# An antibody Fv against a YtkA-like domain, swap by swap

The starting design is an antibody Fv that sits against a YtkA-like domain-containing protein. Its three heavy-chain loops gather around a target loop and the neighbouring strands, while the light chain reaches toward a short helical segment.

Target sequence: MARPMDVEITLMDGTKAFIPQDVFNRGNIPEKPEAVIGNAVKGSGSPVFRVNTSADMNGEWEFVVAQNILKFKVTYK

Starting design: VH: QVQLVQSGAEVKKPGASVKVSCKAFGYTSFMNVTHWVRQAPGQGLEWVGWINLDDVLTNYAQKFQGRVTMTRDTSISTAYMELSRLRSDDTAVYYCARMEHILRGFAIWGQGTMVTVSS VL: DIQMTQSPSSVSASVGDRVTIACRASESVYNILNWYQQRPGKAPQLLIYAATNLQSGVPSRFSGSGSGTDFTLTINSLQPEDFATYYCQQTFSGQGTFGGGTKLEIK

The predicted pose of the binder on its target:
């Protein structure tokens, strides 16, 4: 089982959102967020992420182009 | 609904500094970023920068880098923009603005603060 | 930095006319492009976000189109309250750059 974590992104406009953890555990194979996000930014992974405005996924959903990510923070639980 | 209320008009001499406040009333739990936009008389809108009020991360337009400082006081829900070494072409209305939702533009604007710089 | 070019800088039109305003970015901003209306002496008001989405409370005679570098704001059947200045803005790069504005005047 993948270790529980929150992956918070900050967009270029300073707003924050969260990438669901299952993006980093496809097919029960854990992936490091920096590898997934890094590949997306350089064009070898997914070009977009579906993100939520809340860490618990109870906010609103949006799609974010990977190049619009300013930084991200991983918090393990 | 969030409302933004700004401090009153200011008259300054060249070389001085000005600090404009932007107080928020009513919160959305999202979108804790305040943008600053200015408009010289008869001119267009010019983006100054943003501050994220949660972590104090800032991003300034290159033109203002070194002269602008954005801060906040979370206890009174207020963002500040300070512009130093004022010159006459800094005369403008200064607006604070916020997004209502991620990637949705500036839905919420303050009333504007006129800053006049004259000798 | 991304440059935003609006055209025309001004347009004269009559009530009932259809008006289009163009905005061009110097490089792709994807769909992260907003449109604002500003009446004299007032703060700007958001009309369109993400190139094509109407802000809540904005009349359906306003529409946006485009992606990448070329964008258009259209006002169908111009009303008296639509005489104002219009701005495009990209927020993709984090710089929040506005276009130079288009003043819409009554003929």
């Amino acid at each position: 089982m993948a270790r529980p974590m929150d992956v918070e992104i900050t967009l270029m406009d300073g707003t924050k959102a969260f990438i669901p953890q299952d993006v980093f555990n496809r097919g029960n194979i854990p992936e490091k967020p920096e590898a997934v996000i890094g590949n997306a930014v350089k064009g070898s992974g997914s070009p977009v992420f579906r993100v939520n405005t809340s860490a618990d996924m109870n906010g609103e959903w949006e799609f974010v182009v990977a190049q619009n990510i300013l930084k991200f923070k991983v918090t393990y639980k | 609904q969030v409302q933004l209320v700004q401090s009153g008009a200011e008259v300054k001499k060249p070389g001085a500094s000005v600090k404009v406040s932007c107080k928020a009333f009513g919160y959305t739990s999202f979108m804790n970023v305040t943008h600053w936009v200015r408009q010289a008389p008869g001119q267009g809108l010019e983006w100054v920068g943003w501050i994220n009020l949660d972590d104090v991360l800032t991003n300034y337009a290159q033109k203002f880098q070194g002269r602008v400082t954005m801060t906040r006081d979370t206890s009174i829900s207020t963002a500040y923009m300070e512009l130093s070494r004022l010159r006459s072409d800094d005369t403008a209305v200064y607006y604070c603005a916020r997004m209502e939702h991620i990637l949705r533009g500036f839905a919420i604007w303050g009333q504007g603060t006129m800053v006049t710089v004259s000798s | 930095d991304i440059q935003m070019t609006q055209s025309p800088s001004s347009v004269s039109a009559s009530v009932g006319d259809r008006v289009t305003i163009a905005c061009r970015a110097s490089e792709s901003v994807y769909n992260i492009l907003n449109w604002y209306q500003q009446r004299p002496g007032k703060a700007p008001q958001l009309l369109i976000y993400a190139a094509t989405n109407l802000q809540s409370g904005v009349p359906s005679r306003f529409s946006g189109s485009g992606s990448g570098t070329d964008f258009t704001l259209t006002i169908n059947s111009l009303q008296p309250e639509d005489f104002a200045t219009y701005y495009c803005q990209q927020t993709f790069s984090g710089q929040g750059t506005f276009g130079g504005g288009t003043k819409l005047e009554i003929k």

Every structure and every effect on binding described here is predicted by computer, not measured. Binder residues carry H: for the heavy chain or L: for the light chain, and target residues have no prefix. Numbering is sequential along each chain and follows no antibody scheme.

H:Trp50 lies across Met12, Asp13, Gly14 and Leu70. Beside it, H:Asn52 hydrogen-bonds to the Gly14 backbone and H:Asp55 forms a salt bridge with Lys16. CDR-H3 covers Leu11, Glu60 and Glu62, while L:Tyr30 and L:Phe92 meet Val65, Gln67 and Asn68. Each step is made from, and compared with, the best design so far, called the template.

## The target's Thr15–Lys16 strand and its surroundings

Step 1 is H:Met31→Gln, replacing a CDR-H1 methionine that rests on Thr15. Predicted binding is stronger, and this variant becomes the template. Glutamine keeps the Thr15 contact and hydrogen-bonds to the Lys16 backbone, probably satisfying an exposed polar group on the strand. Elsewhere, H:Met99 reaches Thr15 and the H:Leu103 backbone bonds to Asp13.

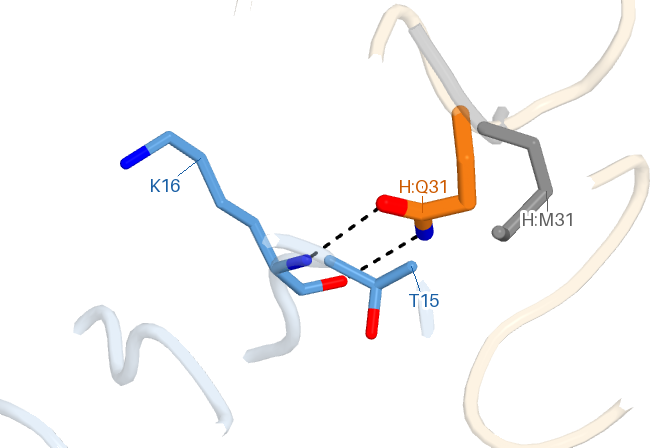
H:Met31→Gln beside Thr15 and Lys16, with the old side chain gray, the new one orange and target residues blue. Only one of the repeated predictions is pictured each time, with dashes for its possible hydrogen bonds; some don't hold up in repeat predictions, and the text doesn't count them.

Step 2 combines H:Gln31→Trp, H:His35→Lys and H:Leu57→Tyr. The glutamine contacts Thr15 and Lys16, the histidine touches Asp13 and bonds to its backbone, and the leucine grazes Thr10, Leu70 and Lys71. Predicted affinity decreases sharply. Tryptophan leaves the strand for Thr53, lysine keeps the backbone bond, and tyrosine lies on Leu70 and Lys71. Lost strand contacts may contribute, but no single swap can be blamed.

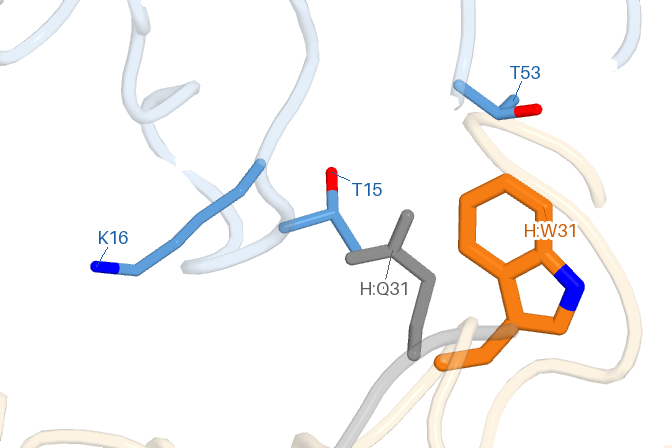
H:Gln31→Trp with Thr15, Lys16 and Thr53.

Step 3, L:Ile32→Ser, changes a CDR-L1 residue that only brushes Asn68. Predicted binding is about the same, so the template stays. Serine also brushes Asn68, and the L:Phe92 backbone loses its bond to that residue. The isoleucine's bulk seems to add little in this template.

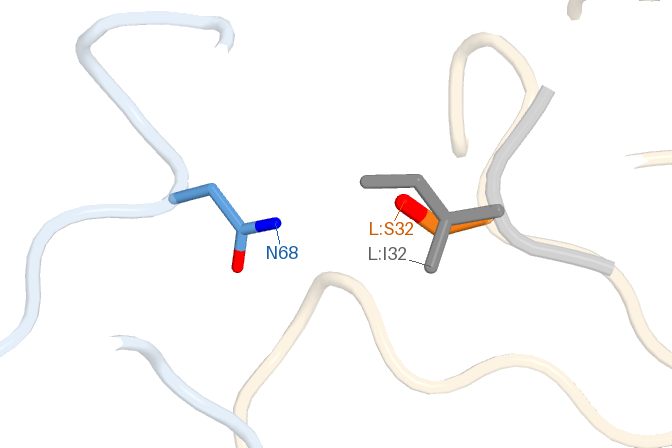
L:Ile32→Ser next to Asn68.

Step 4 makes H:Asn52→Asp, H:His101→Asn and H:Leu103→Arg. The asparagine bonds to Gly14, the histidine bonds to Glu60 and touches Glu62, and the leucine covers Leu11. The result is weaker predicted binding. New salt bridges join H:Asp52 to Lys16 and H:Arg103 to Glu62, while H:Asn101 shifts to Thr53. These charge pairs apparently fail to repay the hydrogen bonds and nonpolar contact given up.

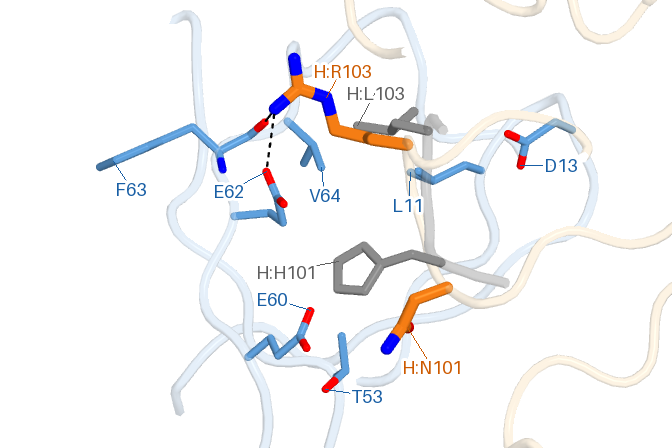
H:Leu103→Arg and H:His101→Asn among Leu11, Asp13, Thr53, Glu60 and Glu62.

Step 5, H:Gln31→Asn, shortens the side chain that meets Thr15 and the Lys16 backbone. Predicted affinity decreases. Asparagine keeps both interactions, but the contacts that H:Met99 and H:Leu103 gained in step 1 disappear. A shorter amide may have to shift the surrounding loops to make the same bond.

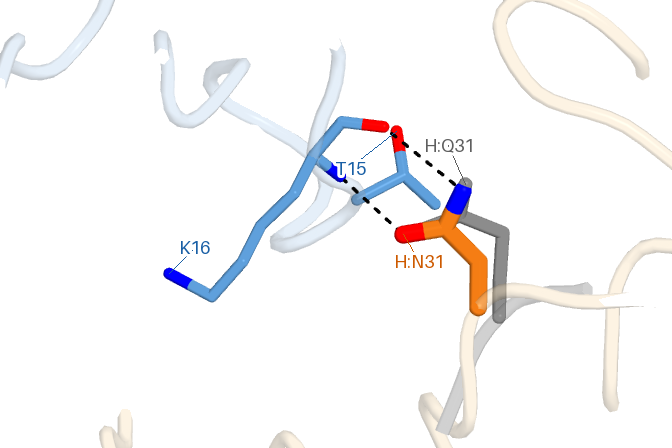
H:Gln31→Asn beside Thr15 and Lys16.

## Around the target's Met12 loop

Step 6 is L:Gly96→Leu, at a CDR-L3 position with no lasting target contact. Predicted affinity increases, and the swap joins the template. Leucine only grazes Met12, and the H:Leu103 backbone bond to Asp13 is lost, so the contacts do not explain the gain. The side chain may fill space or steady the loop.

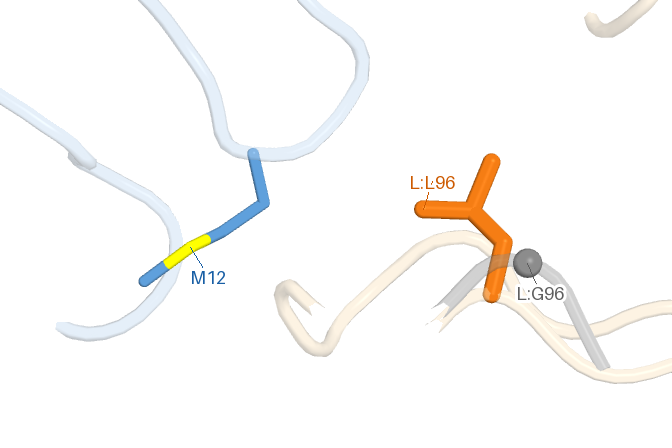
L:Gly96→Leu near Met12.

Step 7, H:Gln31→Leu, replaces the amide that lies on Thr15 and bonds to Lys16. Binding is predicted to be weaker. Leucine still touches Thr15, but its side chain cannot hydrogen-bond. Together with methionine and asparagine, this suggests that the site favors both a polar tip and glutamine's reach.

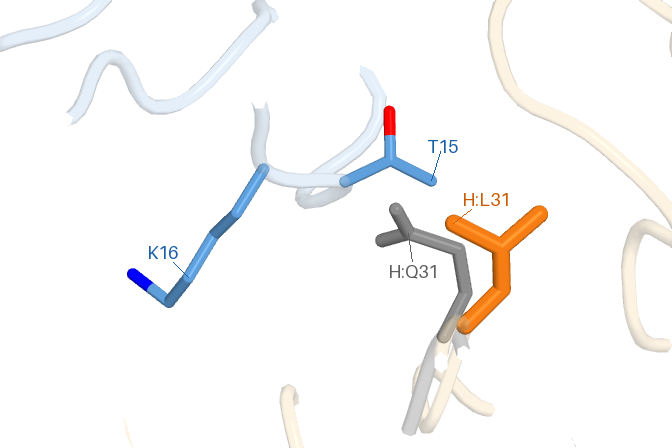
H:Gln31→Leu beside Thr15 and Lys16.

Step 8 brings together H:Asn52→His, H:Asp55→Gln and L:Gly94→Val. The old residues respectively bond to Gly14, pair with Lys16 and skim Met12. Predicted binding is much weaker. Histidine retains the Gly14 bond and valine settles on Met12, but glutamine hardly reaches Lys16. The missing salt bridge and the bulkier histidine are plausible causes that this step cannot separate.

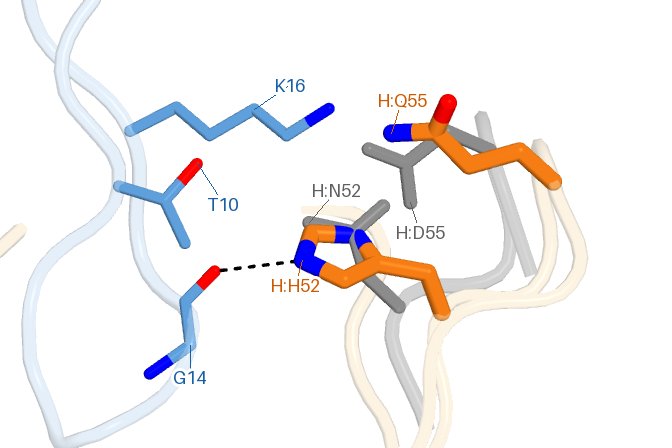
H:Asn52→His and H:Asp55→Gln with Thr10, Gly14 and Lys16.

Step 9 combines H:Val56→Gly, H:Met99→Pro and L:Gly94→Arg. The valine has no stable target contact, the methionine touches Asp13 and Thr15, and the glycine skims Met12. Predicted binding is stronger, and all three swaps enter the template.

H:Gly56 stays clear of the target, H:Pro99 keeps the Thr15 contact, and L:Arg94 lies along Met12 and Leu70. In addition, H:His101 rests on Glu60, H:Ile102 reaches Ala17, and the L:Thr91 backbone bonds to Asn68. Proline may shape CDR-H3 while arginine's long stem covers nonpolar surface, but the credit belongs to the group.

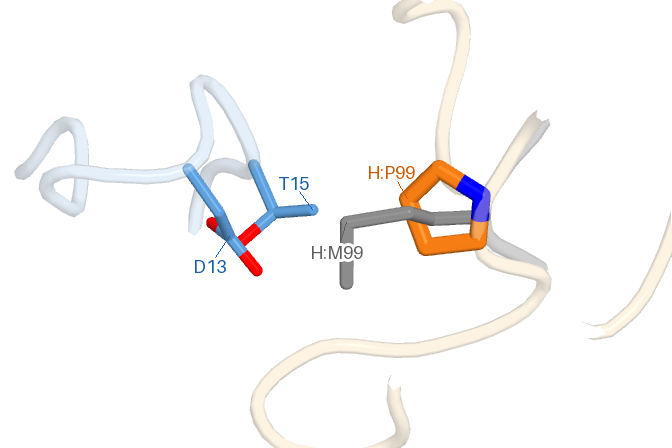
H:Met99→Pro beside Asp13 and Thr15.

## From the light-chain edge to the heavy-chain loops

Step 10 is L:Ile32→Trp, where the isoleucine now sits against Asn68. Predicted affinity decreases. Tryptophan meets Val65 instead, L:Phe92 and H:Leu103 pick up nearby contacts, and H:His101 loses touch with Glu62. The large ring may nudge neighbouring loops into a poorer fit.

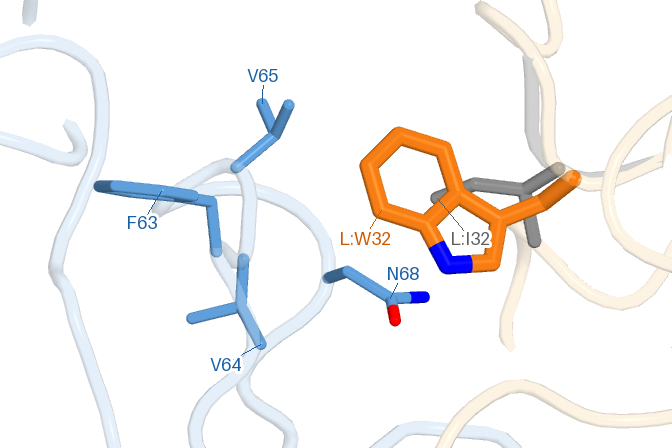
L:Ile32→Trp with Phe63, Val64, Val65 and Asn68.

Step 11, H:Trp50→Ser, replaces the CDR-H2 ring that spans Met12 to Gly14, touches Leu70 and bonds to the Met12 backbone. The variant has weaker predicted binding. Serine makes no persistent contact, and H:Asn52 and H:Asp55 lose their partners, although H:Asp54 takes up Lys16. Tryptophan probably both covers the target loop and holds its neighbours in register.

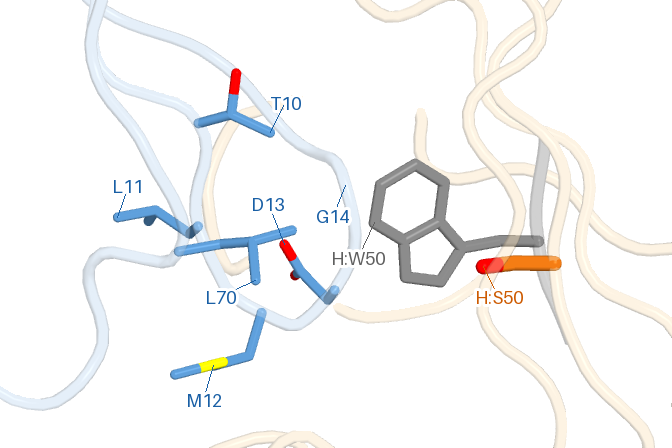
H:Trp50→Ser facing Met12, Asp13, Gly14 and Leu70.

Step 12, H:Ile102→Leu, moves the branch point of a side chain touching Leu11, Thr15, Ala17 and Glu62. Predicted affinity is essentially unchanged, and isoleucine stays. Leucine keeps only Leu11 and Glu62, which suggests that the other contacts are dispensable.

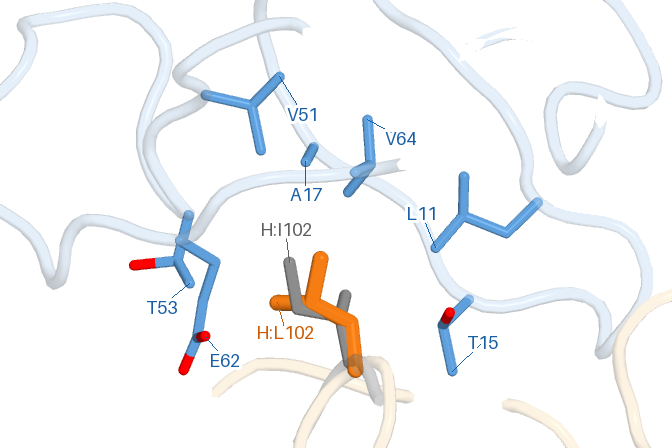
H:Ile102→Leu among Leu11, Thr15, Ala17 and Glu62.

Step 13 is H:His101→Ser. The histidine lies against Thr53, Glu60 and Glu62 and hydrogen-bonds to Glu60. Predicted binding holds roughly level, and the template is kept. Serine only skirts Thr15, Thr53 and Glu60. The histidine's polar contacts may be worth little more than the contacts with water they replace.

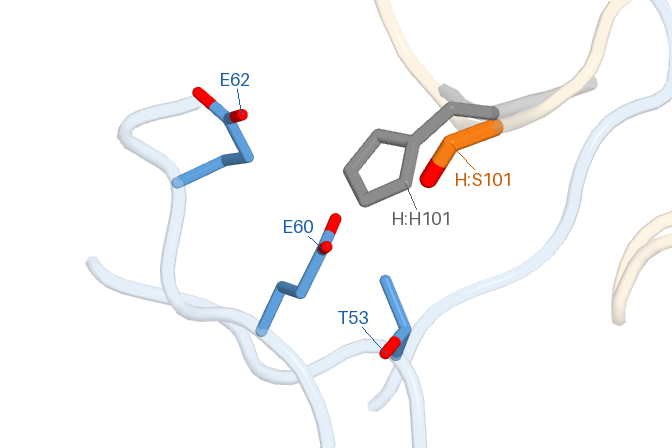
H:His101→Ser near Thr53, Glu60 and Glu62.

## The target's Asp13 and the CDR3 loops

Step 14 makes H:His35→Arg, H:Leu57→Glu and L:Thr91→Asn. The histidine contacts Asp13, the leucine rests on Lys71, and the threonine's backbone bonds to Asn68. Predicted affinity decreases greatly. Yet arginine forms a salt bridge with Asp13, glutamate pairs with Lys16 and Lys71, and asparagine also touches Asp13. The contacts alone do not explain the loss, though crowding or buried charge around Asp13 might.

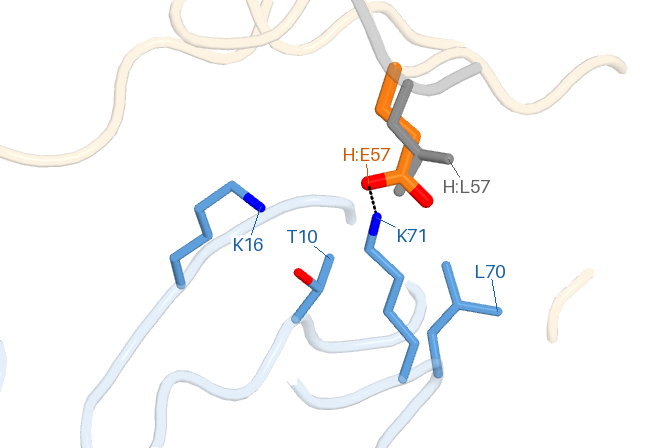
H:Leu57→Glu with Thr10, Lys16, Leu70 and Lys71.

Step 15, L:Ser93→Asp, alters a residue in glancing contact with Met12. There is no clear change in predicted binding, so serine remains. Aspartate is just as marginal, and its charge probably stays in water.

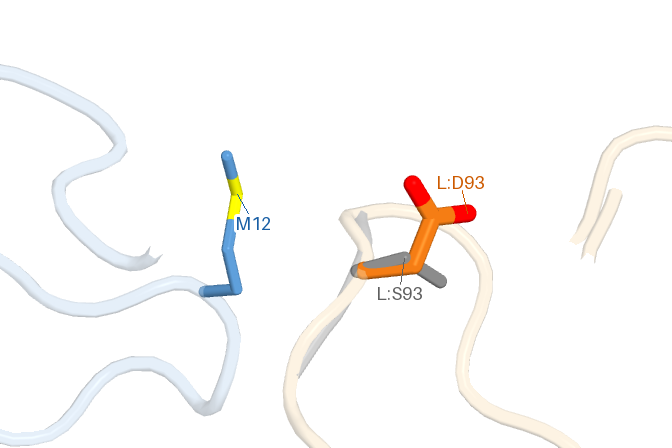
L:Ser93→Asp near Met12.

Step 16 combines H:His101→Gly, L:Ser93→Arg and L:Arg94→Thr. The histidine meets Thr53, Glu60 and Glu62, the serine skims Met12, and the arginine covers Met12 and Leu70. Predicted binding comes out weaker. Glycine merely grazes Thr15, L:Arg93 bonds to the Gln67 backbone, and threonine keeps Met12 but not Leu70. H:Pro99, H:Leu103 and L:Leu96 also lose contacts. A looser CDR-H3 or reduced cover of Leu70 could contribute.

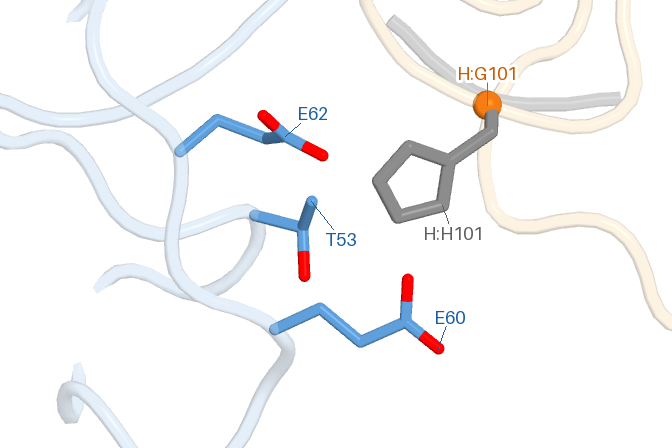
H:His101→Gly near Thr53, Glu60 and Glu62.

Step 17 is H:Pro99→Glu, where the proline rests on Thr15. Predicted affinity decreases. Glutamate touches both Thr15 and Asp13, bringing two negative charges close together. Repulsion is the likely cost, perhaps along with the loss of proline's rigidity.

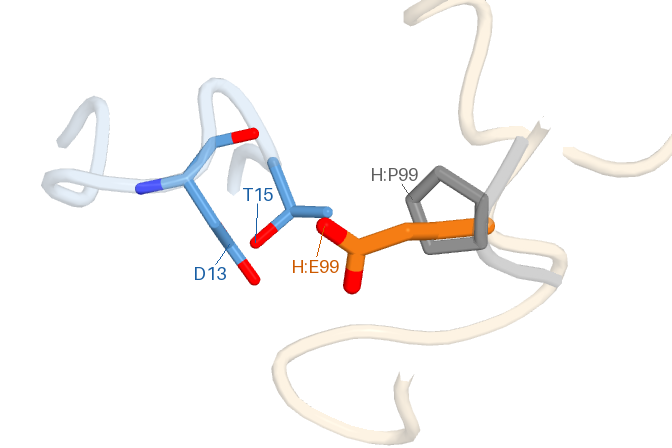
H:Pro99→Glu beside Asp13 and Thr15.

Step 18 makes H:His35→Lys, L:Phe92→Asn and L:Leu96→Met. The histidine and leucine both touch Asp13 in this template, and the phenylalanine lies over Gln67 and Asn68. Binding is predicted to be weaker. Lysine gains a salt bridge with Asp13 and methionine touches Met12 and Asp13, but asparagine keeps only the backbone bond to Asn68, and L:Arg94 leaves Met12. Losing the aromatic ring may matter, though its effect is not isolated.

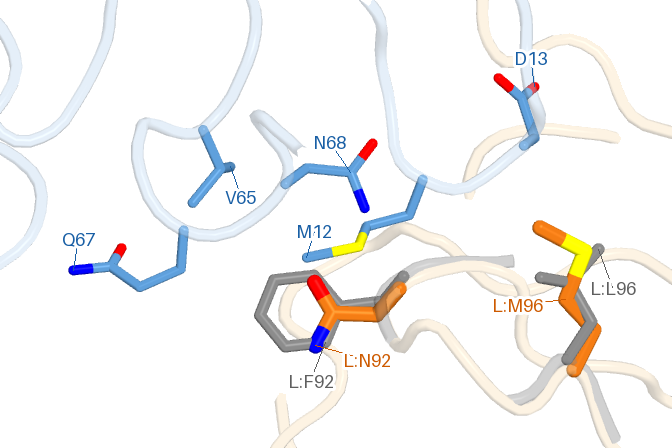
L:Phe92→Asn and L:Leu96→Met with Met12, Asp13, Val65, Gln67 and Asn68.

## The whole interface

The best design of the series is the template from step 9, whose predicted binding is much stronger than that of the start. It carries H:Met31→Gln, H:Val56→Gly, H:Met99→Pro, L:Gly94→Arg and L:Gly96→Leu, and its interface is modelled with confidence.

Final design: VH: QVQLVQSGAEVKKPGASVKVSCKAFGYTSFQNVTHWVRQAPGQGLEWVGWINLDDGLTNYAQKFQGRVTMTRDTSISTAYMELSRLRSDDTAVYYCARPEHILRGFAIWGQGTMVTVSS VL: DIQMTQSPSSVSASVGDRVTIACRASESVYNILNWYQQRPGKAPQLLIYAATNLQSGVPSRFSGSGSGTDFTLTINSLQPEDFATYYCQQTFSRQLTFGGGTKLEIK

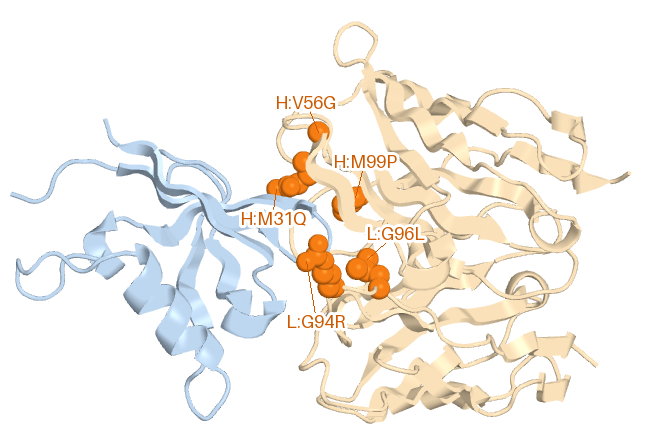
The final complex, with the target pale blue, the binder pale orange and the side chains that differ from the start as orange spheres.

The predictions favor a binder that covers the target from Met12 to Lys16 and hydrogen-bonds to its backbone. Single swaps support tryptophan at H:50, glutamine's long amide at H:31 and leucine over glycine at L:96. Grouped swaps give less direct support for keeping H:His35, H:Asn52, the acidic H:Asp55, the nonpolar H:Leu103 and the aromatic L:Phe92, and for taking H:Gly56, H:Pro99 and L:Arg94 together.

There is more freedom elsewhere: serine is tolerated at L:32 and H:101, leucine at H:102 and aspartate at L:93. The predictions disfavor an acid at H:99 beside Asp13, a bulky ring at L:32, and a shorter or nonpolar side chain at H:31. Variants with new salt bridges repeatedly have weaker predicted binding, so a close fit and backbone hydrogen bonds appear to suit this target better than added charge pairs.